# Minibinder design against very short patch repair endonuclease

The binder covered a surface of very short patch repair endonuclease formed by several loops and a neighboring helix. Aromatic side chains clustered in one part of it, with charged residues, many of them basic, around and beyond them. The starting design was a 66-residue minibinder that laid two helices across this surface.

Target sequence: MADRLTPEQRRLNMSRIRCRDTKPEFAVRRALHSMGFRYRLHVGDLPGRPDLVLPKWRCVVQVHGCFWHGHGCALFRWPATRQEFWREKIAGNVRRDRRNEAELMERGWRLVTVWECALKGRLRLHEDEFRAALAESVRSAQSQCEISSRPEPPPYEA

Starting binder: MEDLRGMSMPDLLEYFDRRLDEYQELARRRGGDHRAYRRAKRLLRIVQQAMFERAQLEDAAARARQ

Predicted structure:
Amino acid sequence: MADRLTPEQRRLNMSRIRCRDTKPEFAVRRALHSMGFRYRLHVGDLPGRPDLVLPKWRCVVQVHGCFWHGHGCALFRWPATRQEFWREKIAGNVRRDRRNEAELMERGWRLVTVWECALKGRLRLHEDEFRAALAESVRSAQSQCEISSRPEPPPYEA
Amino acid sequence: MEDLRGMSMPDLLEYFDRRLDEYQELARRRGGDHRAYRRAKRLLRIVQQAMFERAQLEDAAARARQ
Repeated sequence: MADRLTPEQRRLNMSRIRCRDTKPEFAVRRALHSMGFRYRLHVGDLPGRPDLVLPKWRCVVQVHGCFWHGHGCALFRWPATRQEFWREKIAGNVRRDRRNEAELMERGWRLVTVWECALKGRLRLHEDEFRAALAESVRSAQSQCEISSRPEPPPYEA
Repeated sequence: MEDLRGMSMPDLLEYFDRRLDEYQELARRRGGDHRAYRRAKRLLRIVQQAMFERAQLEDAAARARQ
């Protein structure tokens, strides 16, 4: 018990919490805005209360962190510790995502999912690639579109 | 972020569970309090990021021995 915390140190100070962890979400909003798409934030009565809604296109754009939403990509790695805790929480999130997505589509909304790996990491899309994929997805007739990183190159072999 | 860094991992996990429960309850309601929902979602994301960063630091420390 060499590092005992004081009661003050254990108390969460909400005034010090920052929203810098929404950087991928901000990048999506900036891209939509720069391309002239109109969107609304925080539409209340839709399942899962999606972050970005484009009514003209009957389209929801959601931004998912690859770890928290269980995306099978190169950016996602299980932590080395507490693996049972993480597996349980991630599995729960994935089930909730599937339920919300199904309900949104049942109500006639199209879904565009932007995965974190599309915007950060060594395989992230270039700016122009991302903008093109986003615009195409919003305009698409498909009920569900996903935007993720470039594919992992094949491993080098002798 | 300093206050979250000062929490023990068990305390941080318990705090996360409470924030997740609050978020899920508000997300389930039809036509609920949008301000409360947005606050709960923002808070949950902040805690998630803190937990992810802590996990990455632990993973990086383990890999530094290789």

In the starting model, the binder's Phe16, Gln48, Met51, Phe52 and Ala55 packed against an aromatic patch made of the target's Phe67, Trp68, Phe85 and Trp86. Binder residues Asp17 and Lys41 formed salt bridges with the target's Lys89 and Asp51, respectively, while the turn between the binder's helices lay against the target's Arg49.

All structures and effects on binding described here came from computation, not experiment. Each variant was made from the running best and compared with it, and mutations are numbered on the binder.

## R29D

R29D was predicted to be harmless, and the starting design remained the running best. This residue, in the turn between the helices, hydrogen-bonded to the target's Arg49 through its backbone. Aspartate kept that bond despite a shift in pose, which may explain why reversing the charge mattered so little.

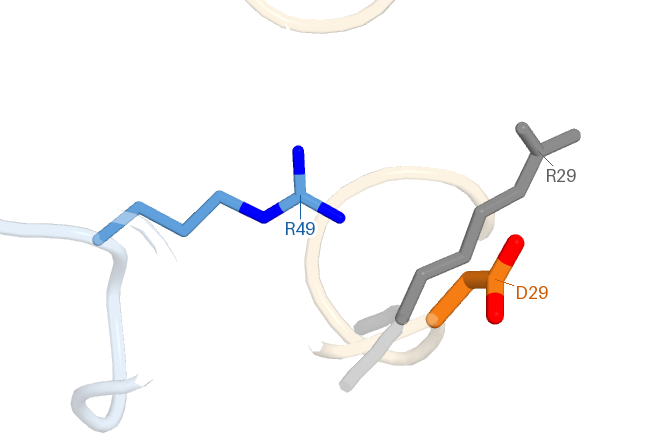
R29D near the target's Arg49, with the old side chain in gray, the new one in orange and target residues in blue. Dashes in these pictures mark polar contacts in a single prediction; the text goes by what most predictions agree on, which may be fewer bonds.

## F52Y

F52Y was expected to enhance affinity and became the running best. In the second helix, tyrosine preserved the packing on the target's Phe67 and added a hydrogen bond to the backbone of its Arg77, a plausible benefit of the hydroxyl. The pose also shifted: the binder's Asp59 settled on the target's Pro79 and Ala80, while the binder's Glu58 lost its hydrogen bond to the target's Thr81.

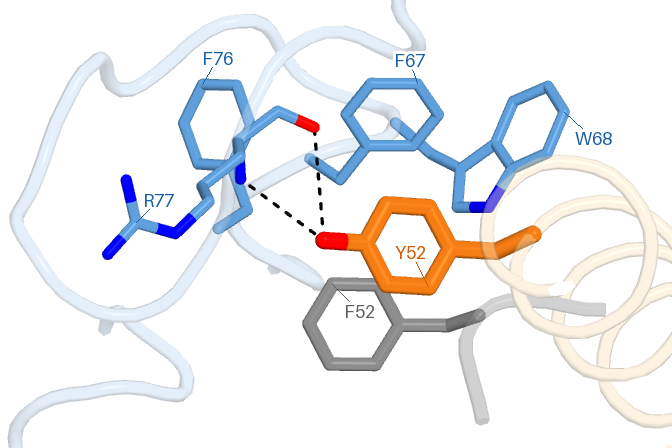
F52Y with the target's Phe67, Trp68, Phe76 and Arg77.

## E2Q

No change in affinity was expected from E2Q, which was not kept. Neither side chain at the binder's N-terminal end held a steady contact with the target. The pose moved and the binder's Tyr37 gained a hydrogen bond to the backbone of the target's Gly48, without apparent benefit.

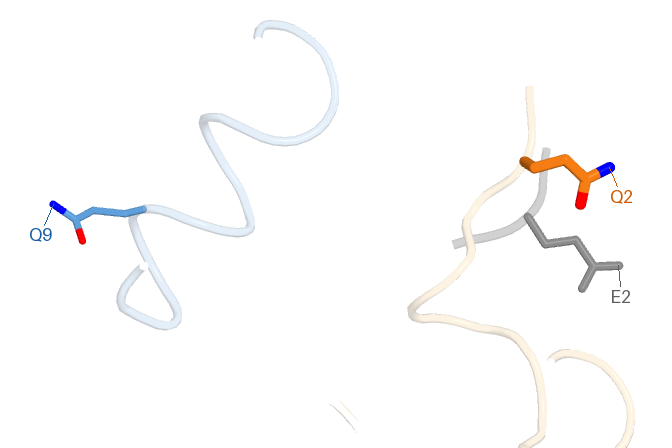
E2Q and the target's Gln9.

## I46E

I46E was predicted to destabilize the complex and was dropped. Neither residue at this second-helix position touched the target consistently, so direct contacts did not explain the result. The cost may have been indirect: in the shifted pose, the binder's Met51 left the target's Trp68, although the binder's Tyr37 gained a hydrogen bond to the target's Gly48 backbone.

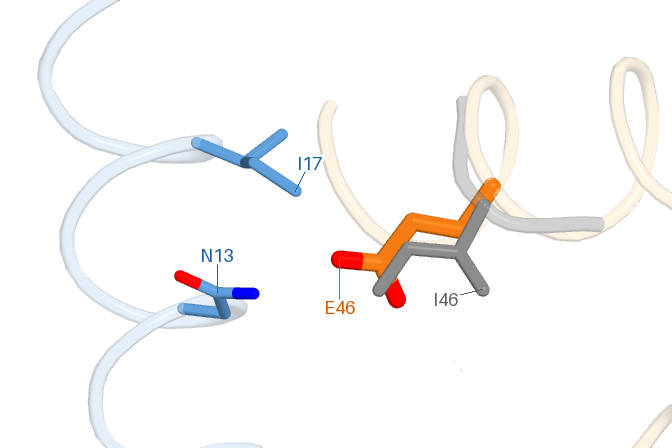
I46E with the target's Asn13 and Ile17.

## Q24F and D59E

Together, Q24F and D59E were predicted to be very harmful, and both were discarded. Gln24 in the first helix had packed on the target's Arg96. Asp59 in the second had rested on the target's Pro79 and Ala80, hydrogen-bonding to the latter's backbone. The variant could not be placed reliably on the target, so the damage could not be assigned to either the bulky ring or the longer acid.

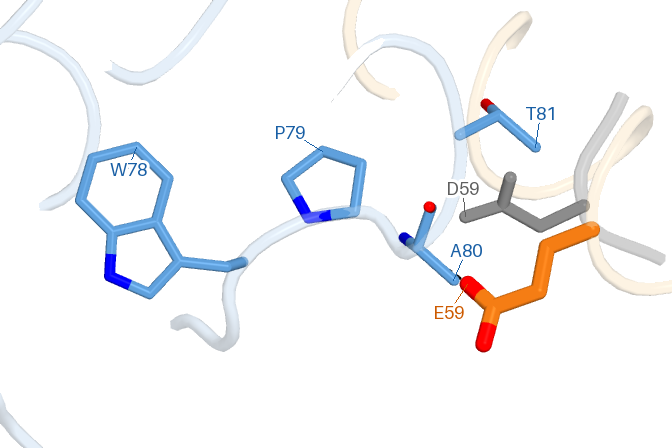
D59E beside the target's Trp78, Pro79, Ala80 and Thr81.

## H34L

H34L was expected neither to help nor to hurt, leaving the running best unchanged. At the start of the second helix, histidine had packed on the target's His42, whereas leucine packed on the adjacent Val43. One small contact apparently substituted for another.

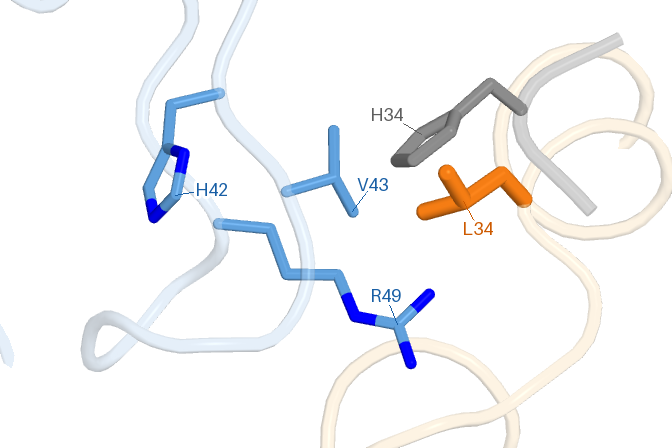
H34L with the target's His42, Val43 and Arg49.

## D33S and Y37F

The pair D33S and Y37F was predicted to stabilize the complex and became the running best. In the turn, Asp33 had lacked a steady partner, but Ser33 hydrogen-bonded through its backbone to the target's Arg49. Phe37 still packed on that arginine, though it gave up the tyrosine's hydrogen bond to the Arg49 backbone. A potentially repulsive approach of the binder's Arg30 to the target's Arg107 also disappeared. A better-seated turn may have been responsible, but neither mutation was tested alone.

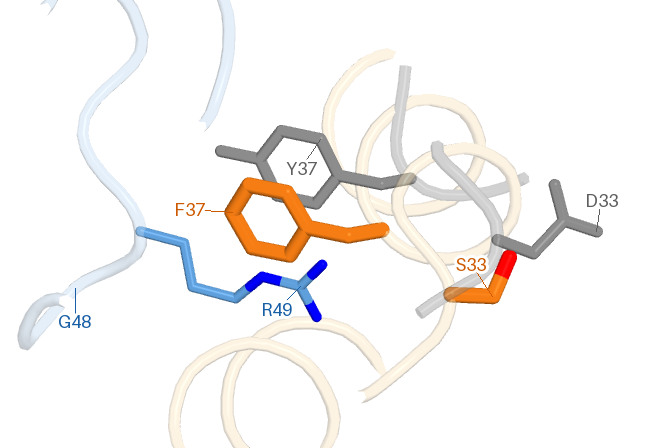
Y37F and D33S near the target's Gly48 and Arg49.

## L13G

L13G was expected to enhance affinity greatly and was carried forward. Leucine in the first helix had packed on the target's Phe85, while glycine made a backbone hydrogen bond to its Lys89. As the pose shifted, the binder's Met9 took over Phe85, and binder residues Leu20 and Ala27 reached the target's Arg96 and Gly48, respectively. Glycine usually destabilizes a helix, but here removing a side chain seemingly let the helix fit better along its length.

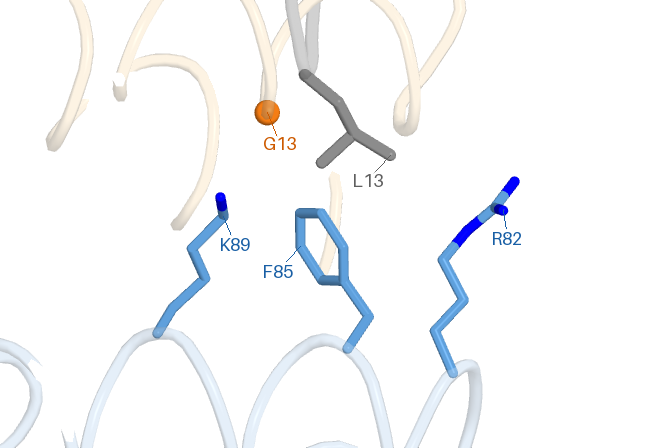
L13G with the target's Arg82, Phe85 and Lys89.

## F16H and Q24E

Combining F16H with Q24E was predicted to be harmless, and the running best stood. Both sat in the first helix. His16 retained phenylalanine's packing on the target's Trp68 but not on its Lys89, and Glu24 lay against the target's Arg96 as glutamine had. A smaller, more polar ring appeared adequate beside the tryptophan.

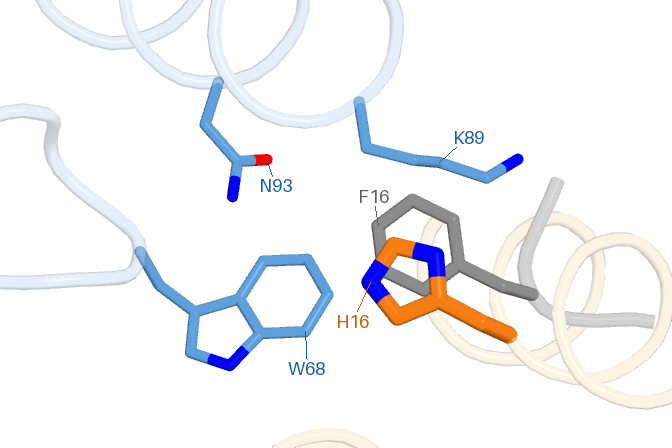
F16H with the target's Trp68, Lys89 and Asn93.

## Y15V, F16H and I46D

Y15V, F16H and I46D together left the predicted affinity about the same and were not adopted. Position 15 had no steady target contact with either side chain, His16 again kept only the target's Trp68, and Asp46 gained a contact with the target's Arg20. Backbone hydrogen bonds from the binder's Gly13 and Arg29 to the target were lost at no net cost. An acid at position 46 was thus tolerable in this setting, so charge alone seemed a poor explanation for I46E.

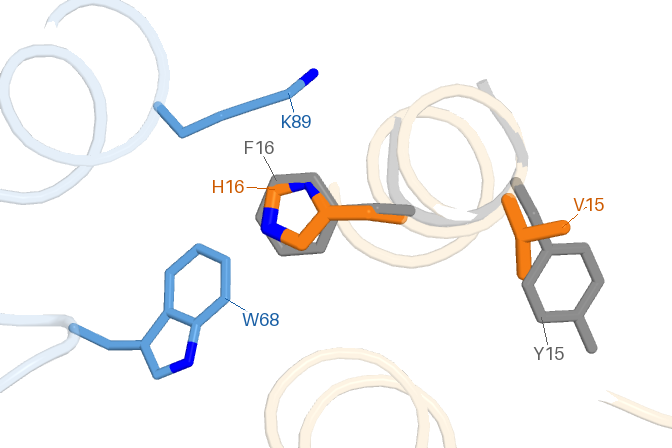
F16H and Y15V with the target's Trp68 and Lys89, the old binder overlaid on the new pose.

## Q24E

On its own, Q24E was predicted to be neutral and was set aside. Glutamate kept the packing on the target's Arg96 and added a salt bridge to it. Exposed ion pairs often gain little over their interactions with water, which could be why this one brought no advantage.

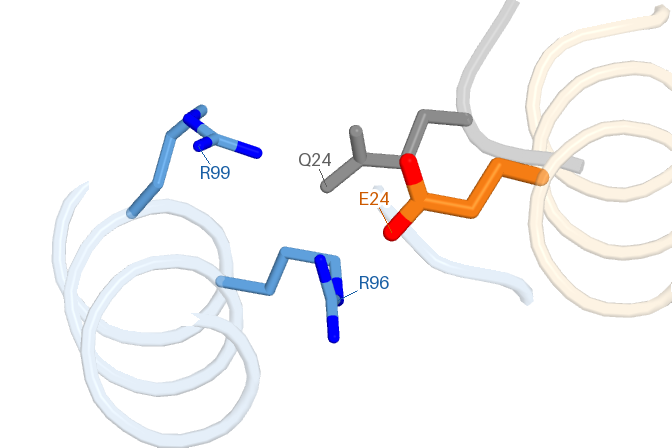
Q24E near the target's Arg96 and Arg99.

## P10T, Q48R and A55L

The combination of P10T, Q48R and A55L was expected to hurt and was rejected. Thr10 lost proline's marginal contact with the target's Arg82. Arg48 still packed on the target's Trp68 but exchanged a backbone hydrogen bond to it for a hydrogen bond to the target's Asn93. Leu55 added the target's Phe67 to alanine's partners, Pro79 and Trp86, while the binder's Glu58 lost a hydrogen bond to the target's Thr81. Extra positive charge may have suited this basic surface poorly, but the contacts singled out no cause.

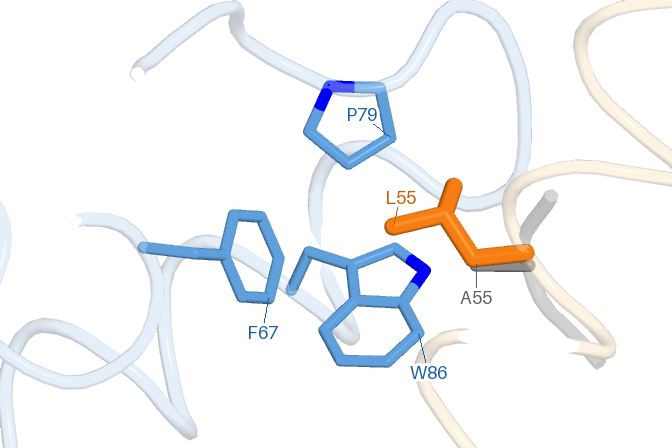
A55L with the target's Phe67, Pro79 and Trp86.

## K41R and M51F

A large reduction in affinity was expected from K41R with M51F, so neither was kept. Both second-helix residues retained their partners on the target: Asp51 for Arg41, and Trp68, Phe85 and Trp86 for Phe51. The pose moved, however. Binder residues Tyr52 and Gln56 gained contacts with the target's Phe76 and Arg77, while binder residues Met9, Gly13 and Ala27 lost contacts they had acquired with L13G. A rigid ring may have fitted the aromatic patch less well than flexible methionine, though K41R could also have contributed.

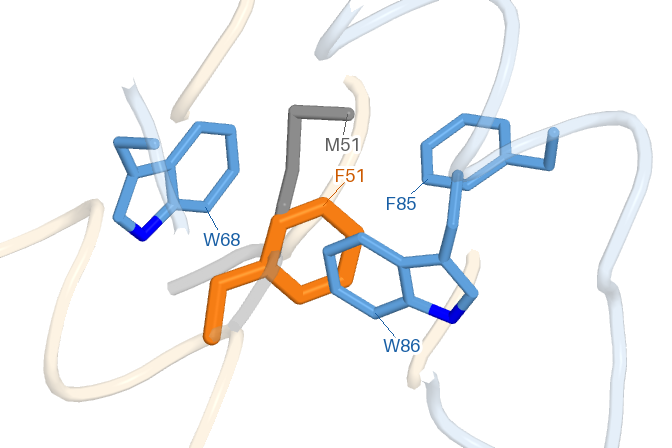
M51F among the target's Trp68, Phe85 and Trp86.

## D17E, Y52F and D59S

D17E, Y52F and D59S were jointly predicted to destabilize the complex severely and were discarded. Glu17 abandoned the target's Lys89 for a salt bridge with its Arg82 and packing on its Phe85 and Trp86. Phe52 lay on the target's Phe76 instead of Phe67, and Ser59 lost aspartate's hold on the target's Pro79 and Ala80. Binder residues Gly13, Gln24 and Ala55 also lost contacts. Both helices appeared to have slipped, with no single mutation clearly responsible.

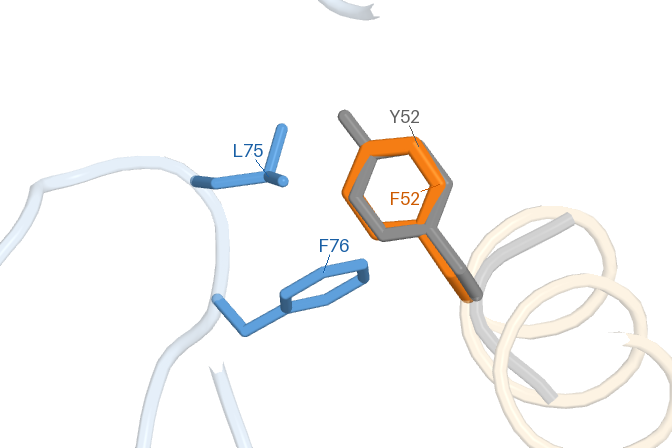
Y52F with the target's Leu75 and Phe76, the old binder overlaid on the new pose.

## R28Y, Q48E and A55M

R28Y, Q48E and A55M were predicted to be helpful as a set and became the running best. At the end of the first helix, Arg28 had no steady partner, whereas Tyr28 packed on the target's Pro47 and Gly48 and hydrogen-bonded to its Asn100 and Glu103. The binder's adjacent Ala27 gained backbone hydrogen bonds to the target's Gly48 and Arg49.

Glu48 kept the packing on the target's Trp68 without the backbone hydrogen bond, and Met55 added the target's Phe67 to Pro79 and Trp86. The binder's Glu58 lost its bond to the target's Thr81, and the binder's Arg63 approached the like-charged Arg77 of the target. Tyrosine's contacts and the lower positive charge were plausible benefits, but no mutation was isolated. Leu55 had reached the same partners as Met55 in a variant expected to hurt.

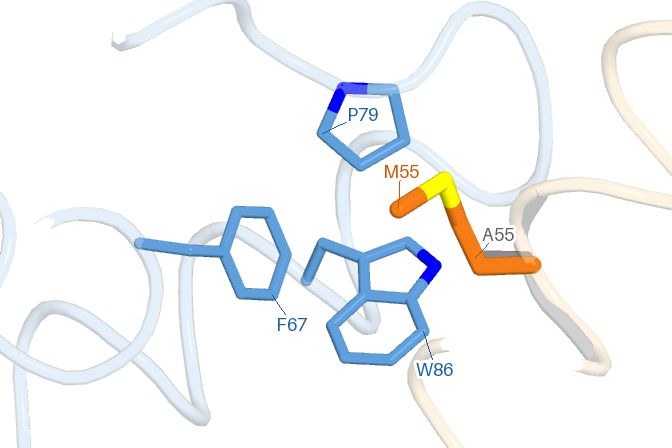
A55M with the target's Phe67, Pro79 and Trp86.

## S33W

S33W was predicted to be harmless but was not retained. By now serine only grazed the target's Arg49, and tryptophan did no more. The backbone hydrogen bond to that arginine passed from the binder's Gly32 to its Gly31, suggesting that the turn simply adjusted.

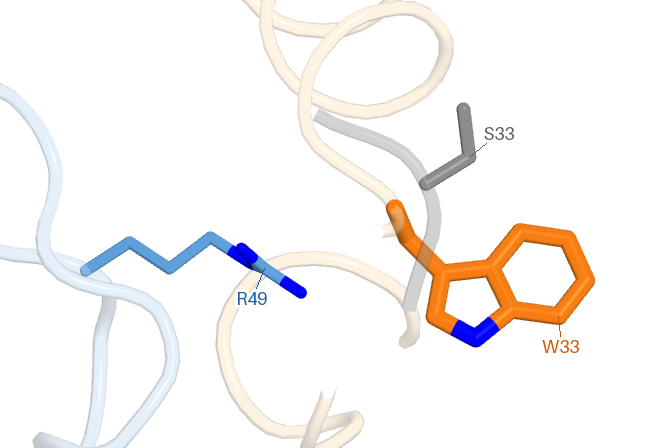
S33W beside the target's Arg49.

## Y23N, E48D and E58D

Taken together, Y23N, E48D and E58D were expected to hurt badly and were dropped. Tyr23 had only brushed the target's Gly48, Glu48 had packed on its Trp68, and Glu58 had packed and formed a salt bridge with its Arg82. No trustworthy pose emerged for the variant. Aspartate has less reach and favors helices less than glutamate, and losing tyrosine might have loosened the binder's fold, but these explanations remained untested.

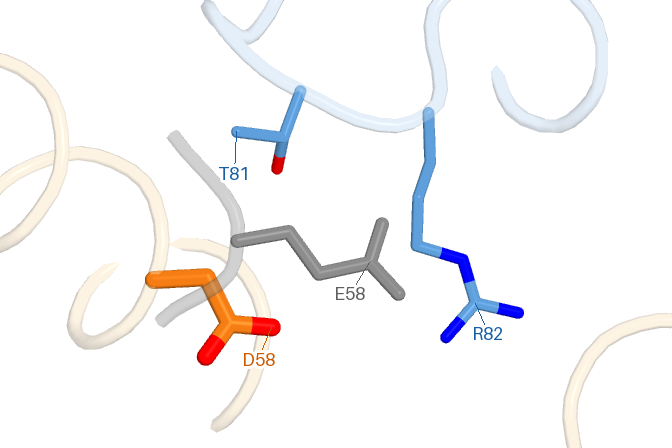
E58D with the target's Thr81 and Arg82.

## D11E

Little change in affinity was expected with D11E, and the running best stayed in place. Neither acid at this first-helix position engaged the target steadily. Elsewhere, the binder's Arg29 lost its backbone hydrogen bond to the target's Arg49 without evident cost.

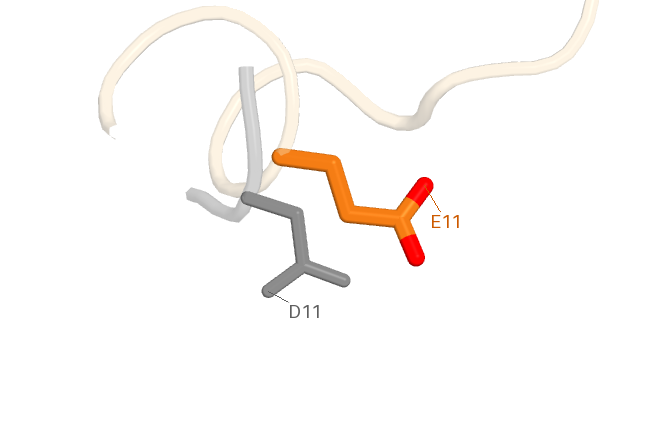
D11E, with no target residue close enough to be drawn.

## G32Q

G32Q was predicted neither to stabilize nor to destabilize the complex and was not kept. Glutamine preserved the turn's backbone hydrogen bond to the target's Arg49, although the binder's Ala27 lost its own bond to that residue. As at position 29, a contact made through the main chain seemed to tolerate a different side chain.

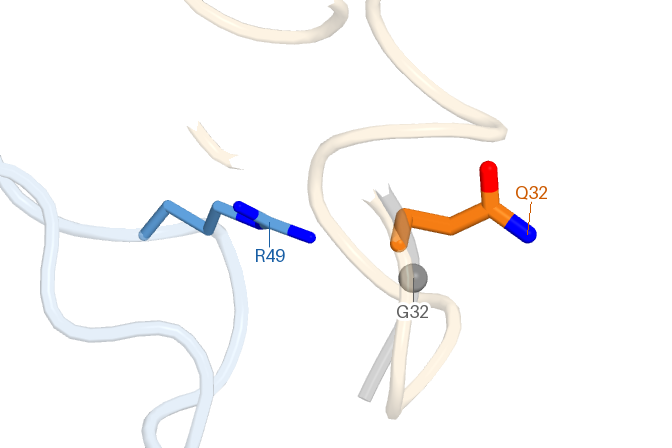
G32Q beside the target's Arg49.

## What the predictions favor on this target

The best design overall carried L13G, R28Y, D33S, Y37F, Q48E, F52Y and A55M. It was predicted to bind far better than the starting design, with a confidently modelled interface.

Final binder: MEDLRGMSMPDLGEYFDRRLDEYQELAYRRGGSHRAFRRAKRLLRIVEQAMYERMQLEDAAARARQ

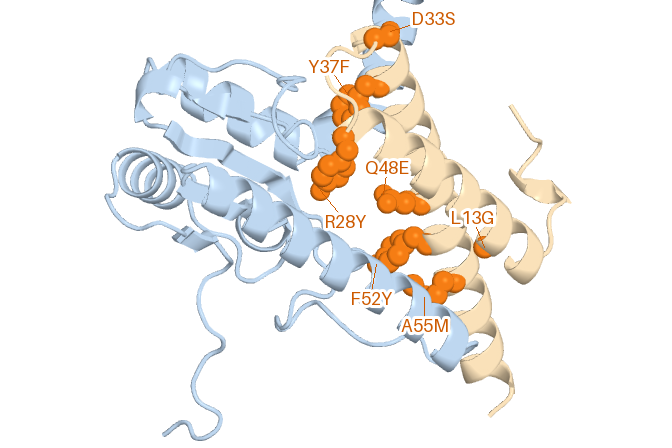
The whole final complex, with the target in pale blue, the binder in pale orange and side chains that differ from the start as orange spheres.

The predictions favored covering the target's Phe67, Trp68, Phe85 and Trp86 with flexible methionines at binder positions 9, 51 and 55, a ring at 16 and tyrosine at 52. Glycine was strongly preferred to leucine at 13, apparently because it let the first helix settle. The binder's Tyr52 and Gly13 were the only improvements isolated by single mutations.

Around that patch, the favored design used the binder's Asp17, Lys41 and Glu58 to pair with the target's Lys89, Asp51 and Arg82, respectively. The binder's Glu48 lay on the target's Trp68, and its Asp59 held the target's loop from Pro79 to Thr81. At the other end, the binder's Tyr28 offered both a ring and a hydroxyl to the target, while its Phe37 and the backbone of its turn met the target's Arg49. Binder positions 29, 32, 33 and 34 tolerated quite different side chains.

The predictions argued against glutamate at binder position 46 and, less specifically, against combinations that put phenylalanine at 24 or 51, put arginine at 48, or altered the length of the acids at 17, 48, 58 and 59. Added contacts alone were a poor guide, and the favored designs appeared to be those that kept both helices seated.